# Designing a minibinder for a mycobacterial DNA-binding protein

The target is a DNA-binding protein from Mycobacterium sp.

Target sequence: MQKALAPEISTWPEENPQLIGSKCASCSAVVFPRQDRCPHCSAGGMSEVKLPRKGTLVAWTTQGFAPGAPYIGPAGKDFVPFGVGLVQLDDVVRVEARLTESDPEKLKWGMDVELTMIPFATDAEGNEIITFAFQPA

Starting minibinder: SNIRRMTVRLLDGTIAYIEKDEEKETVKLVWYDKDGNFLELHILKAPMTDDEIIRFVRFLGDGQF

Predicted structure:
């Protein structure tokens, strides 16, 4: 069975999943993930907004060591380096995310990327844990 | 030089030392584990705000969104 790592941050398993953020009623800032107060102006009028699926890669690196808690993916000798990027979703918001491409020769500033859902881990009950990532478009 | 330095400590004791170079628009991250052993060096070539850098560093250290 497939389960979302964080079901509150995207519309998955809906078709054509979208990340879910907040938009401030006072200053129009958009943030991800959702939060009750605007980090830009501190106002409380945050509304839910579905984020664009496409963006461009602003920054990237390769994660070469297993993160600490709450990371539940492969670790120790089973760890496989993966790409991590800062993705500009259209002109709306920047999102930190795993990349499906980890080869630094294939990653470049401004390349087009698109949201995808990928298997991330298997839980103790054998469920496949799904997370979001960005893939070259 | 126009370098700003920051430090992020994760719950498991992992530490990231951050150098932001405003002129070069680069961010350098140097990671050590809880015992002081070197883990990794990251260099990001992008204009990032302090808040974006902190969020990105915590994402790298915690592996979540």
């Amino acid at each position: 069975m497939q389960k979302a790592l964080a079901p509150e941050i995207s519309t998955w398993p809906e078709e054509n999943p979208q990340l879910i953020g907040s938009k401030c009623a006072s200053c129009s800032a958009v943030v991800f993930p959702r939060q009750d107060r605007c980090p830009h102006c501190s106002a409380g009028g945050m509304s839910e907004v579905k984020l664009p699926r496409k963006g461009t890669l602003v920054a990237w690196t390769t994660q070469g060591f297993a993160p600490g808690a709450p990371y539940i993916g492969p670790a120790g000798k089973d760890f496989v380096p993966f790409g991590v990027g800062l993705v500009q979703l259209d002109d709306v918001v920047r999102v930190e995310a795993r990349l499906t491409e980890s080869d630094p020769e294939k990653l470049k500033w401004g390349m087009d990327v698109e949201l995808t859902m990928i298997p991330f881990a298997t839980d103790a009950e054998g469920n496949e844990i799904i997370t979001f990532a960005f893939q070259p478009a | 030089s126009n370098i700003r330095r920051m430090t992020v400590r994760l719950l498991d004791g992992t530490i990231a030392y951050i150098e932001k170079d405003e002129e070069k628009e680069t961010v350098k991250l140097v990671w050590y584990d809880k015992d002081g052993n070197f883990l990794e060096l990251h260099i990001l070539k992008a204009p990032m705000t302090d808040d974006e850098i902190i969020r990105f560093v915590r994402f790298l250290g915690d592996g979540q969104f």

Every structure and binding outcome here is a prediction, with no experimental measurement behind it.

## Phe65Gln

Q: The binder's last residue, Phe65, only grazes target Leu5, Ala6, Ile9, Thr131 and Phe132. Which way does Phe65Gln push binding relative to the template, our best design so far?

A: Sharply downward, in the prediction. The candidate has no reliable pose, so its contacts cannot be read. A polar amide may suit this largely hydrophobic patch poorly.

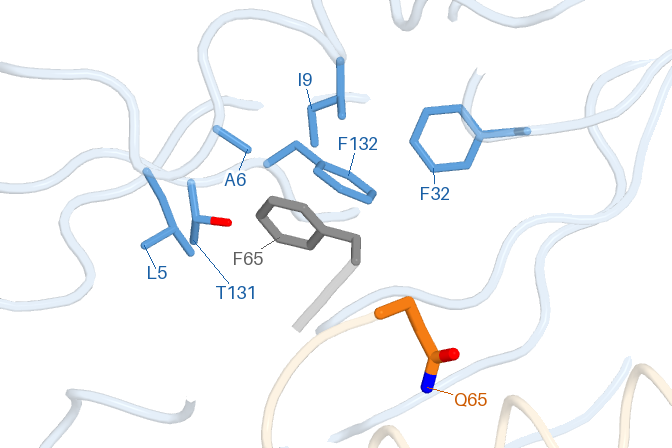
Phe65Gln overlaid on the template's pose, with the old side chain gray, the new one orange and target residues, including Ile9, Phe32 and Phe132, blue. In every panel, a dashed line is a polar contact in that particular model; the text follows the consensus of the predictions, so the two can differ.

## Trp31Phe

Q: Binder Trp31, in strand 3, rests against the target's own Phe65. Is Trp31Phe at least as good as the template?

A: Yes, it is predicted to surpass it, and becomes the new template. The smaller ring keeps that contact, while binder His42 shifts its hydrogen bond from target Thr62's backbone to Thr61. Phenylalanine may let the strands settle more comfortably.

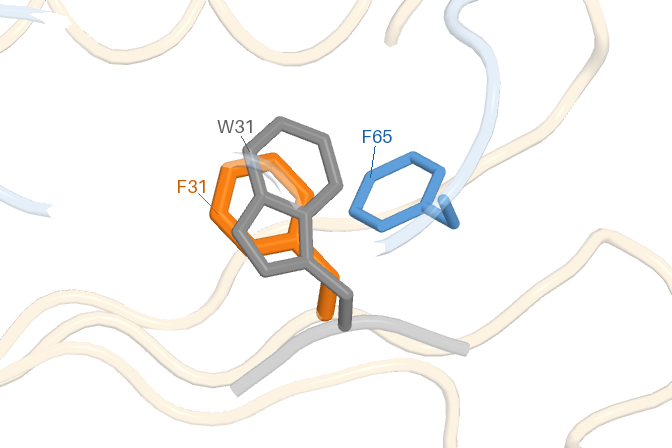
Trp31Phe beside target Phe65.

## Phe56Leu

Q: From the binder's helix, Phe56 touches target Thr61, Val84, Gly85, Leu86 and Glu96. Is Phe56Leu expected to bind less well?

A: Yes, weaker binding is predicted. Leucine reaches only Glu96, and probably lacks the breadth to cover this stretch of target sheet.

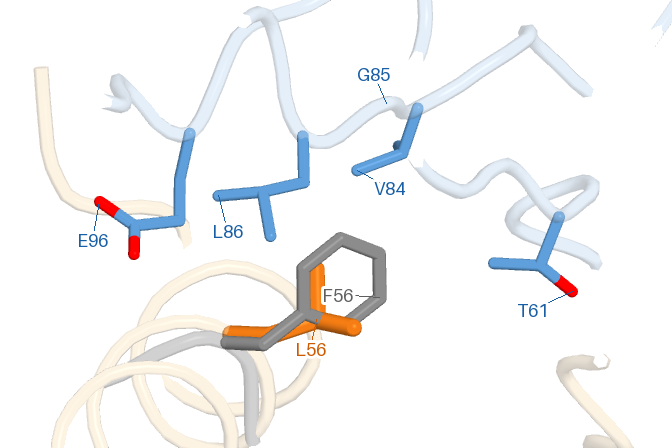
Phe56Leu with target Thr61, Val84, Gly85, Leu86 and Glu96.

## Glu40Met

Q: Binder Glu40, in strand 4, hydrogen-bonds to target Gly64's backbone and lies against Gly64 and Phe65. Does Glu40Met improve or spoil binding?

A: The prediction is that it spoils it. Methionine keeps only the Phe65 contact, and its flexible chain may offer too little in return for the lost bond.

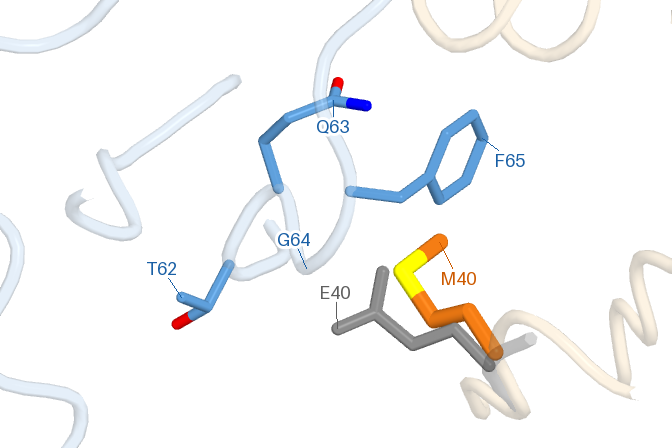
Glu40Met near target Gly64 and Phe65.

## Phe65Met

Q: In the current template, binder Phe65 nestles against target Ile9, Phe32, Pro33 and Phe132. Is Phe65Met predicted to hold on more tightly?

A: Seemingly not; the predicted grip is similar, so phenylalanine stays. Methionine loses Ile9, keeps the others and adds a backbone hydrogen bond to target Thr131. A hydrophobic side chain apparently serves here even without a ring.

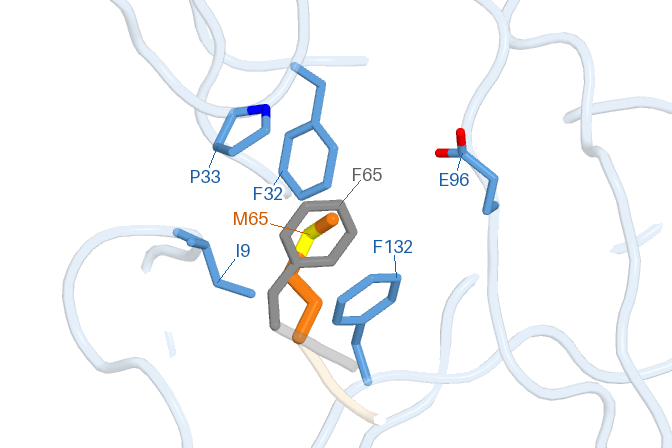
Phe65Met among target Ile9, Phe32, Pro33 and Phe132.

## Leu39Val

Q: Binder Leu39, in strand 4, also touches target Phe65. In which direction does Leu39Val move binding?

A: Predicted binding stays put, as does the template. Valine still reaches the ring, suggesting that a shorter hydrophobic side chain is enough.

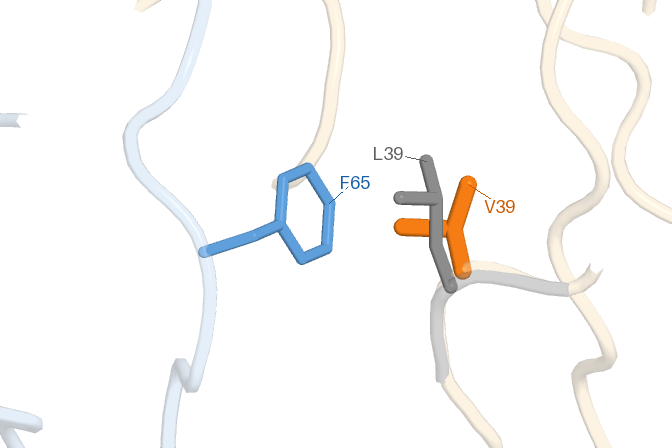
Leu39Val beside target Phe65.

## Asp12Tyr

Q: Asp12, in a binder loop, just brushes target Gly68. Does Asp12Tyr measure up to the template?

A: It matches it in the prediction, without replacing it. Tyrosine lies against target Gly68 and Ala69, but these tiny residues probably give a ring little to bury.

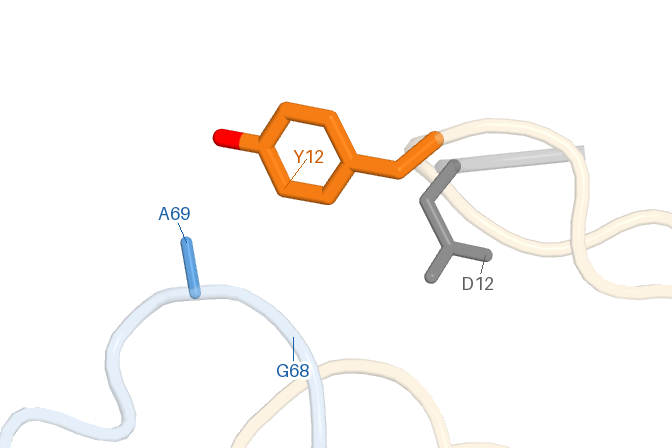
Asp12Tyr with target Gly68 and Ala69.

## Thr49Ser

Q: Binder loop residue Thr49 has no lasting contact with the target. Is weaker binding predicted for Thr49Ser?

A: No, comparable binding is predicted, and threonine stays. Serine makes no steady contact either, so the missing methyl group likely matters little.

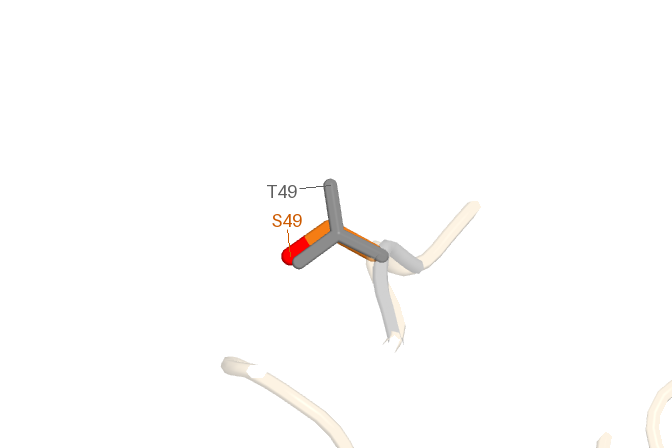
Thr49Ser, with no target residue close enough to draw.

## Leu60Asn

Q: Leu60, in the binder's helix, sits against target Thr61, Gln63 and Val84, and its backbone hydrogen-bonds to Gln63. Does Leu60Asn help or harm?

A: It is predicted to harm binding. Asparagine gives up all those contacts and touches target Pro67 instead, while binder Gly61 loses its backbone bond to target Gly68. The site seems to need leucine's nonpolar bulk to seat the helix.

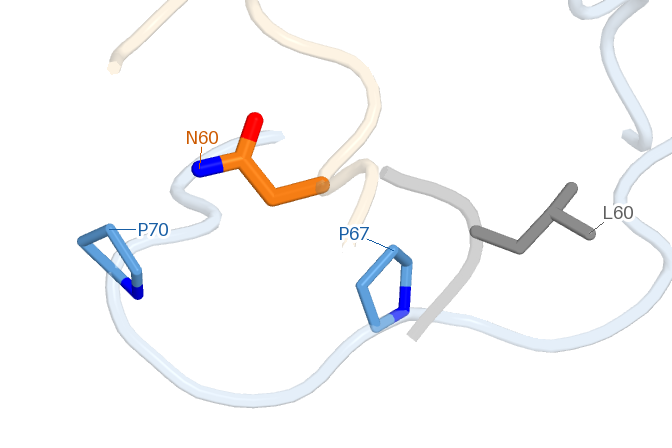
Leu60Asn near target Pro67 and Pro70, with the old binder overlaid on the new pose.

## Pro47Asp

Q: Binder Pro47, in a loop, hydrogen-bonds through its backbone to target Arg94. Does Pro47Asp tighten the modelled grip?

A: Apparently not; the computed grip is much the same, and proline stays. The bond survives, as it needs no particular side chain, and aspartate forms no salt bridge with the arginine.

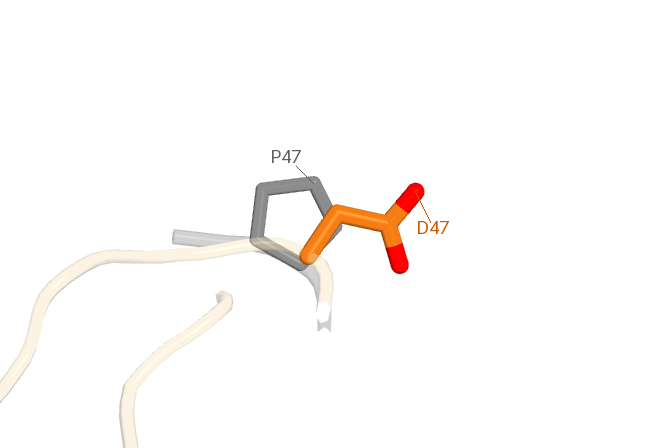
Pro47Asp, with no target residue near enough to show.

## Gln64Phe

Q: Gln64, in the binder's tail, lightly brushes target Leu5, Tyr71 and Phe120. Where does Gln64Phe take binding?

A: Nowhere much, by prediction, so it is not kept. The ring meets target Pro70, but binder Pro47 loses its bond to target Arg94; gain and loss may cancel.

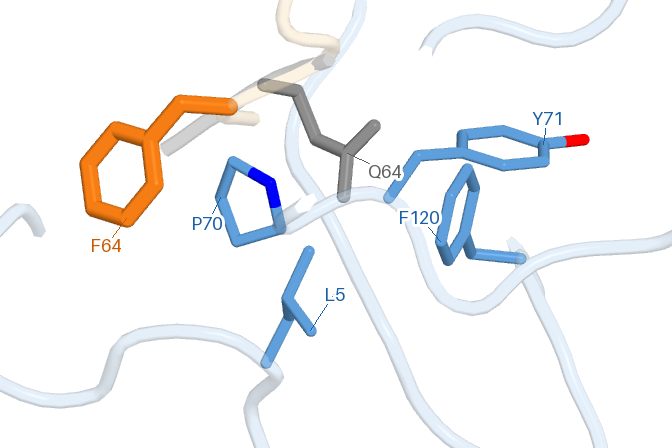
Gln64Phe with target Leu5, Pro70, Tyr71 and Phe120.

## Asp62Tyr

Q: At the end of the binder's helix, Asp62 skims the target loop from Pro67 to Tyr71. Does Asp62Tyr clear the bar set by the template?

A: Yes, it is predicted to bind better, and becomes the template. Tyrosine packs against target Pro70, and binder Gln64 now touches target Tyr71 and hydrogen-bonds to the backbones of Pro70 and Ile72. Aromatic rings pair well with proline, and these gains plausibly outweigh the lost bond between binder Gly61 and target Gly68.

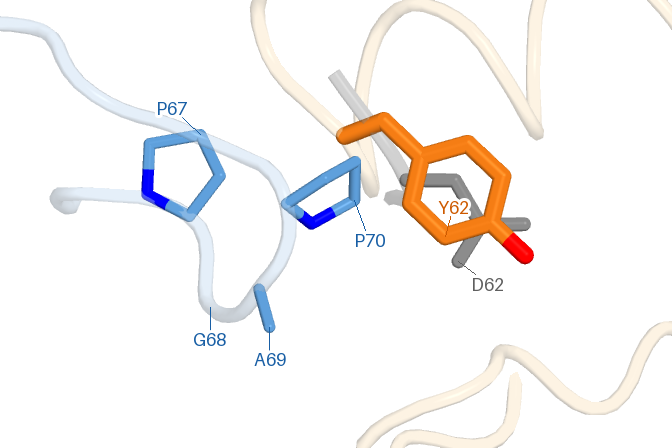
Asp62Tyr beside target Pro67, Gly68, Ala69 and Pro70.

## Glu40Ile

Q: Binder Glu40 still touches target Gly64 and Phe65 and bonds to Gly64's backbone. Is Glu40Ile predicted to bind less well?

A: No, better binding is expected, and the mutation is carried forward. Like methionine, isoleucine keeps only the Phe65 contact, so losing the bond cannot alone explain the earlier setback. This time, binder His42 gains a hydrogen bond to target Gln63, and binder Asp12 gains one to target Gly68's backbone. Isoleucine's β-branched shape may steady the strand, though the two mutations are tested on different templates.

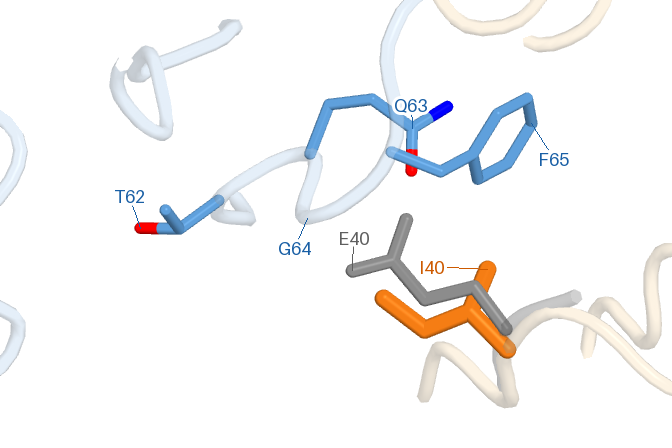
Glu40Ile near target Gln63, Gly64 and Phe65.

## Phe65Gln on the updated template

Q: Binder Phe65 remains against target Ile9, Phe32, Pro33 and Phe132. Does Phe65Gln improve or spoil binding in this setting?

A: It spoils predicted binding badly. Glutamine touches Ile9 and Phe132 and bonds to target Glu96's backbone, but loses Phe32 and Pro33. Binder Asp12 and Phe31 also lose their target contacts. Since similarly sized methionine is tolerated, polarity is the likely problem.

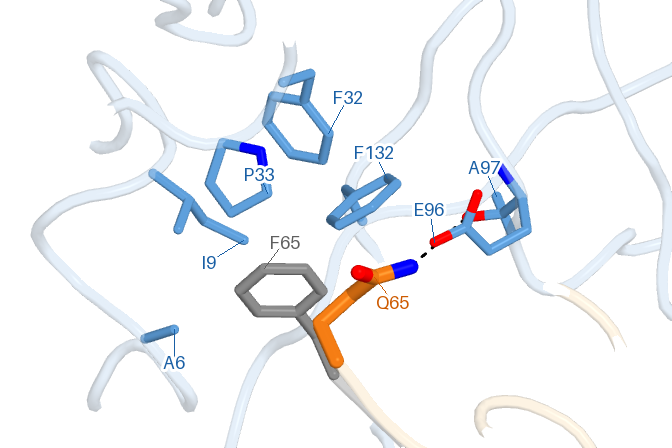
Phe65Gln with target Ile9, Phe32, Pro33, Glu96 and Phe132.

## Leu29Ile

Q: Leu29, in binder strand 3, makes no steady target contact. Is Leu29Ile expected to hold the target more tightly?

A: The prediction says yes, making this the new template. Isoleucine has no steady contact either, so the interface does not explain the gain. Its preference for strands might support the binder's fold.

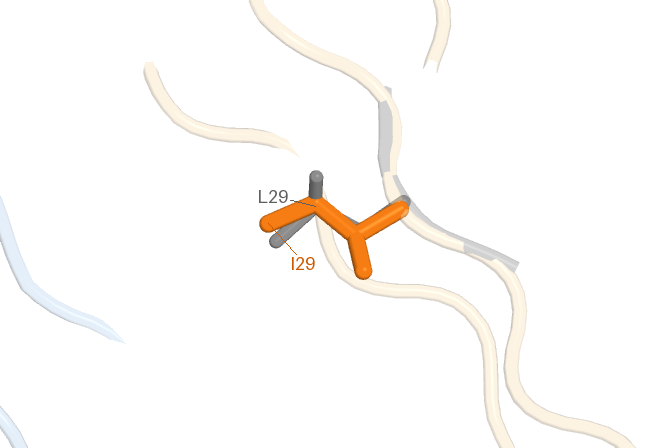
Leu29Ile, with no target residue within drawing range.

## Tyr62Glu

Q: Binder Tyr62 rests on target Pro70. Which way does Tyr62Glu push binding?

A: Downward, as modelled. Glutamate leaves Pro70 and only grazes target Pro67 and Tyr71. Both acidic residues trail tyrosine here, suggesting that this loop prefers a ring to a carboxylate.

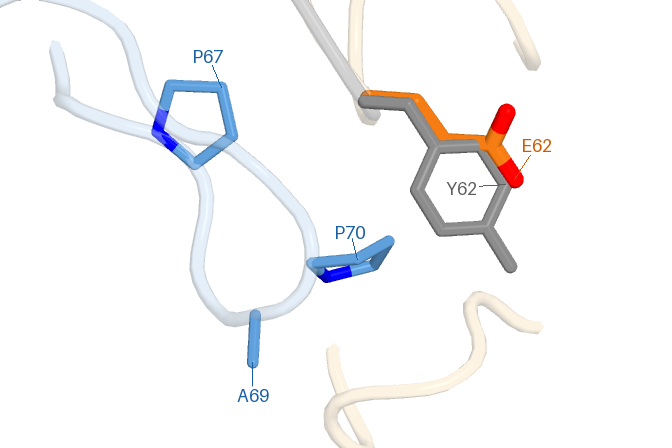
Tyr62Glu near target Pro67, Ala69 and Pro70.

## Leu44Phe

Q: Binder Leu44, in strand 4, lies against target Thr61. Is Leu44Phe at least the template's equal?

A: No, it is predicted to fall far short. Phenylalanine trades Thr61 for target Ala59. That small shift hardly explains so large a drop, though the rigid ring may be too bulky for the space.

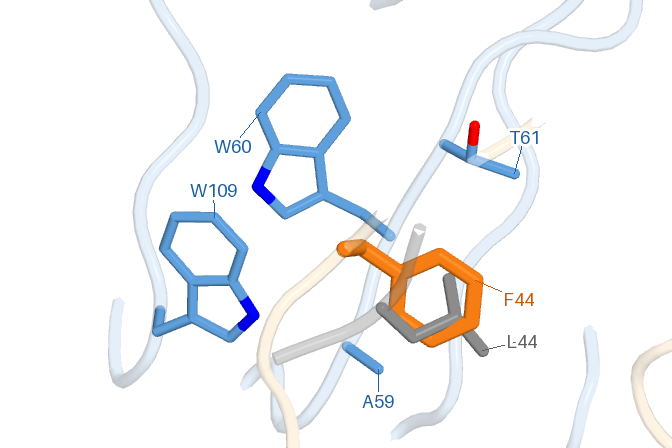
Leu44Phe with target Ala59, Trp60, Thr61 and Trp109.

## What this target wants

The best design carries Leu29Ile, Trp31Phe, Glu40Ile and Asp62Tyr. It has a confidently modelled interface and is predicted to bind far better than the starting minibinder.

Final sequence: SNIRRMTVRLLDGTIAYIEKDEEKETVKIVFYDKDGNFLILHILKAPMTDDEIIRFVRFLGYGQF

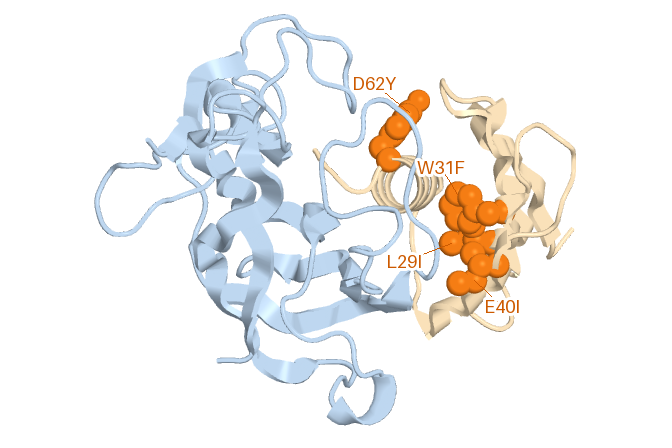
The final complex, with the target pale blue, the binder pale orange and the mutated side chains as orange spheres.

The predictions favor a broad hydrophobic face on the target's sheet. Binder Phe56 and Leu60, joined by the untested Phe59, cover the area around target Thr61 and Val84, with binder Leu44 alongside. Around target Phe65, they favor compact hydrophobic side chains on the binder: phenylalanine at 31, leucine or valine at 39 and isoleucine at 40. Isoleucine is also preferred at 29, away from the interface.

At the binder's far end, the predictions favor tyrosine at 62 against target Pro70, and phenylalanine or methionine at 65 in the patch around target Phe32, Pro33 and Phe132. Polar contacts complete the modelled interface: binder His42 bonds to target Thr61 and Gln63, while binder Glu52 and Arg55 form salt bridges with target Arg94 and Glu96, respectively, though no candidate tests these three positions. Binder positions 12, 47, 49 and 64 tolerate the mutations tried.

The predictions argue against shrinking binder Phe56, putting a polar amide at 60, an acid at 62 or methionine at 40, and most strongly against phenylalanine at 44 or glutamine at 65.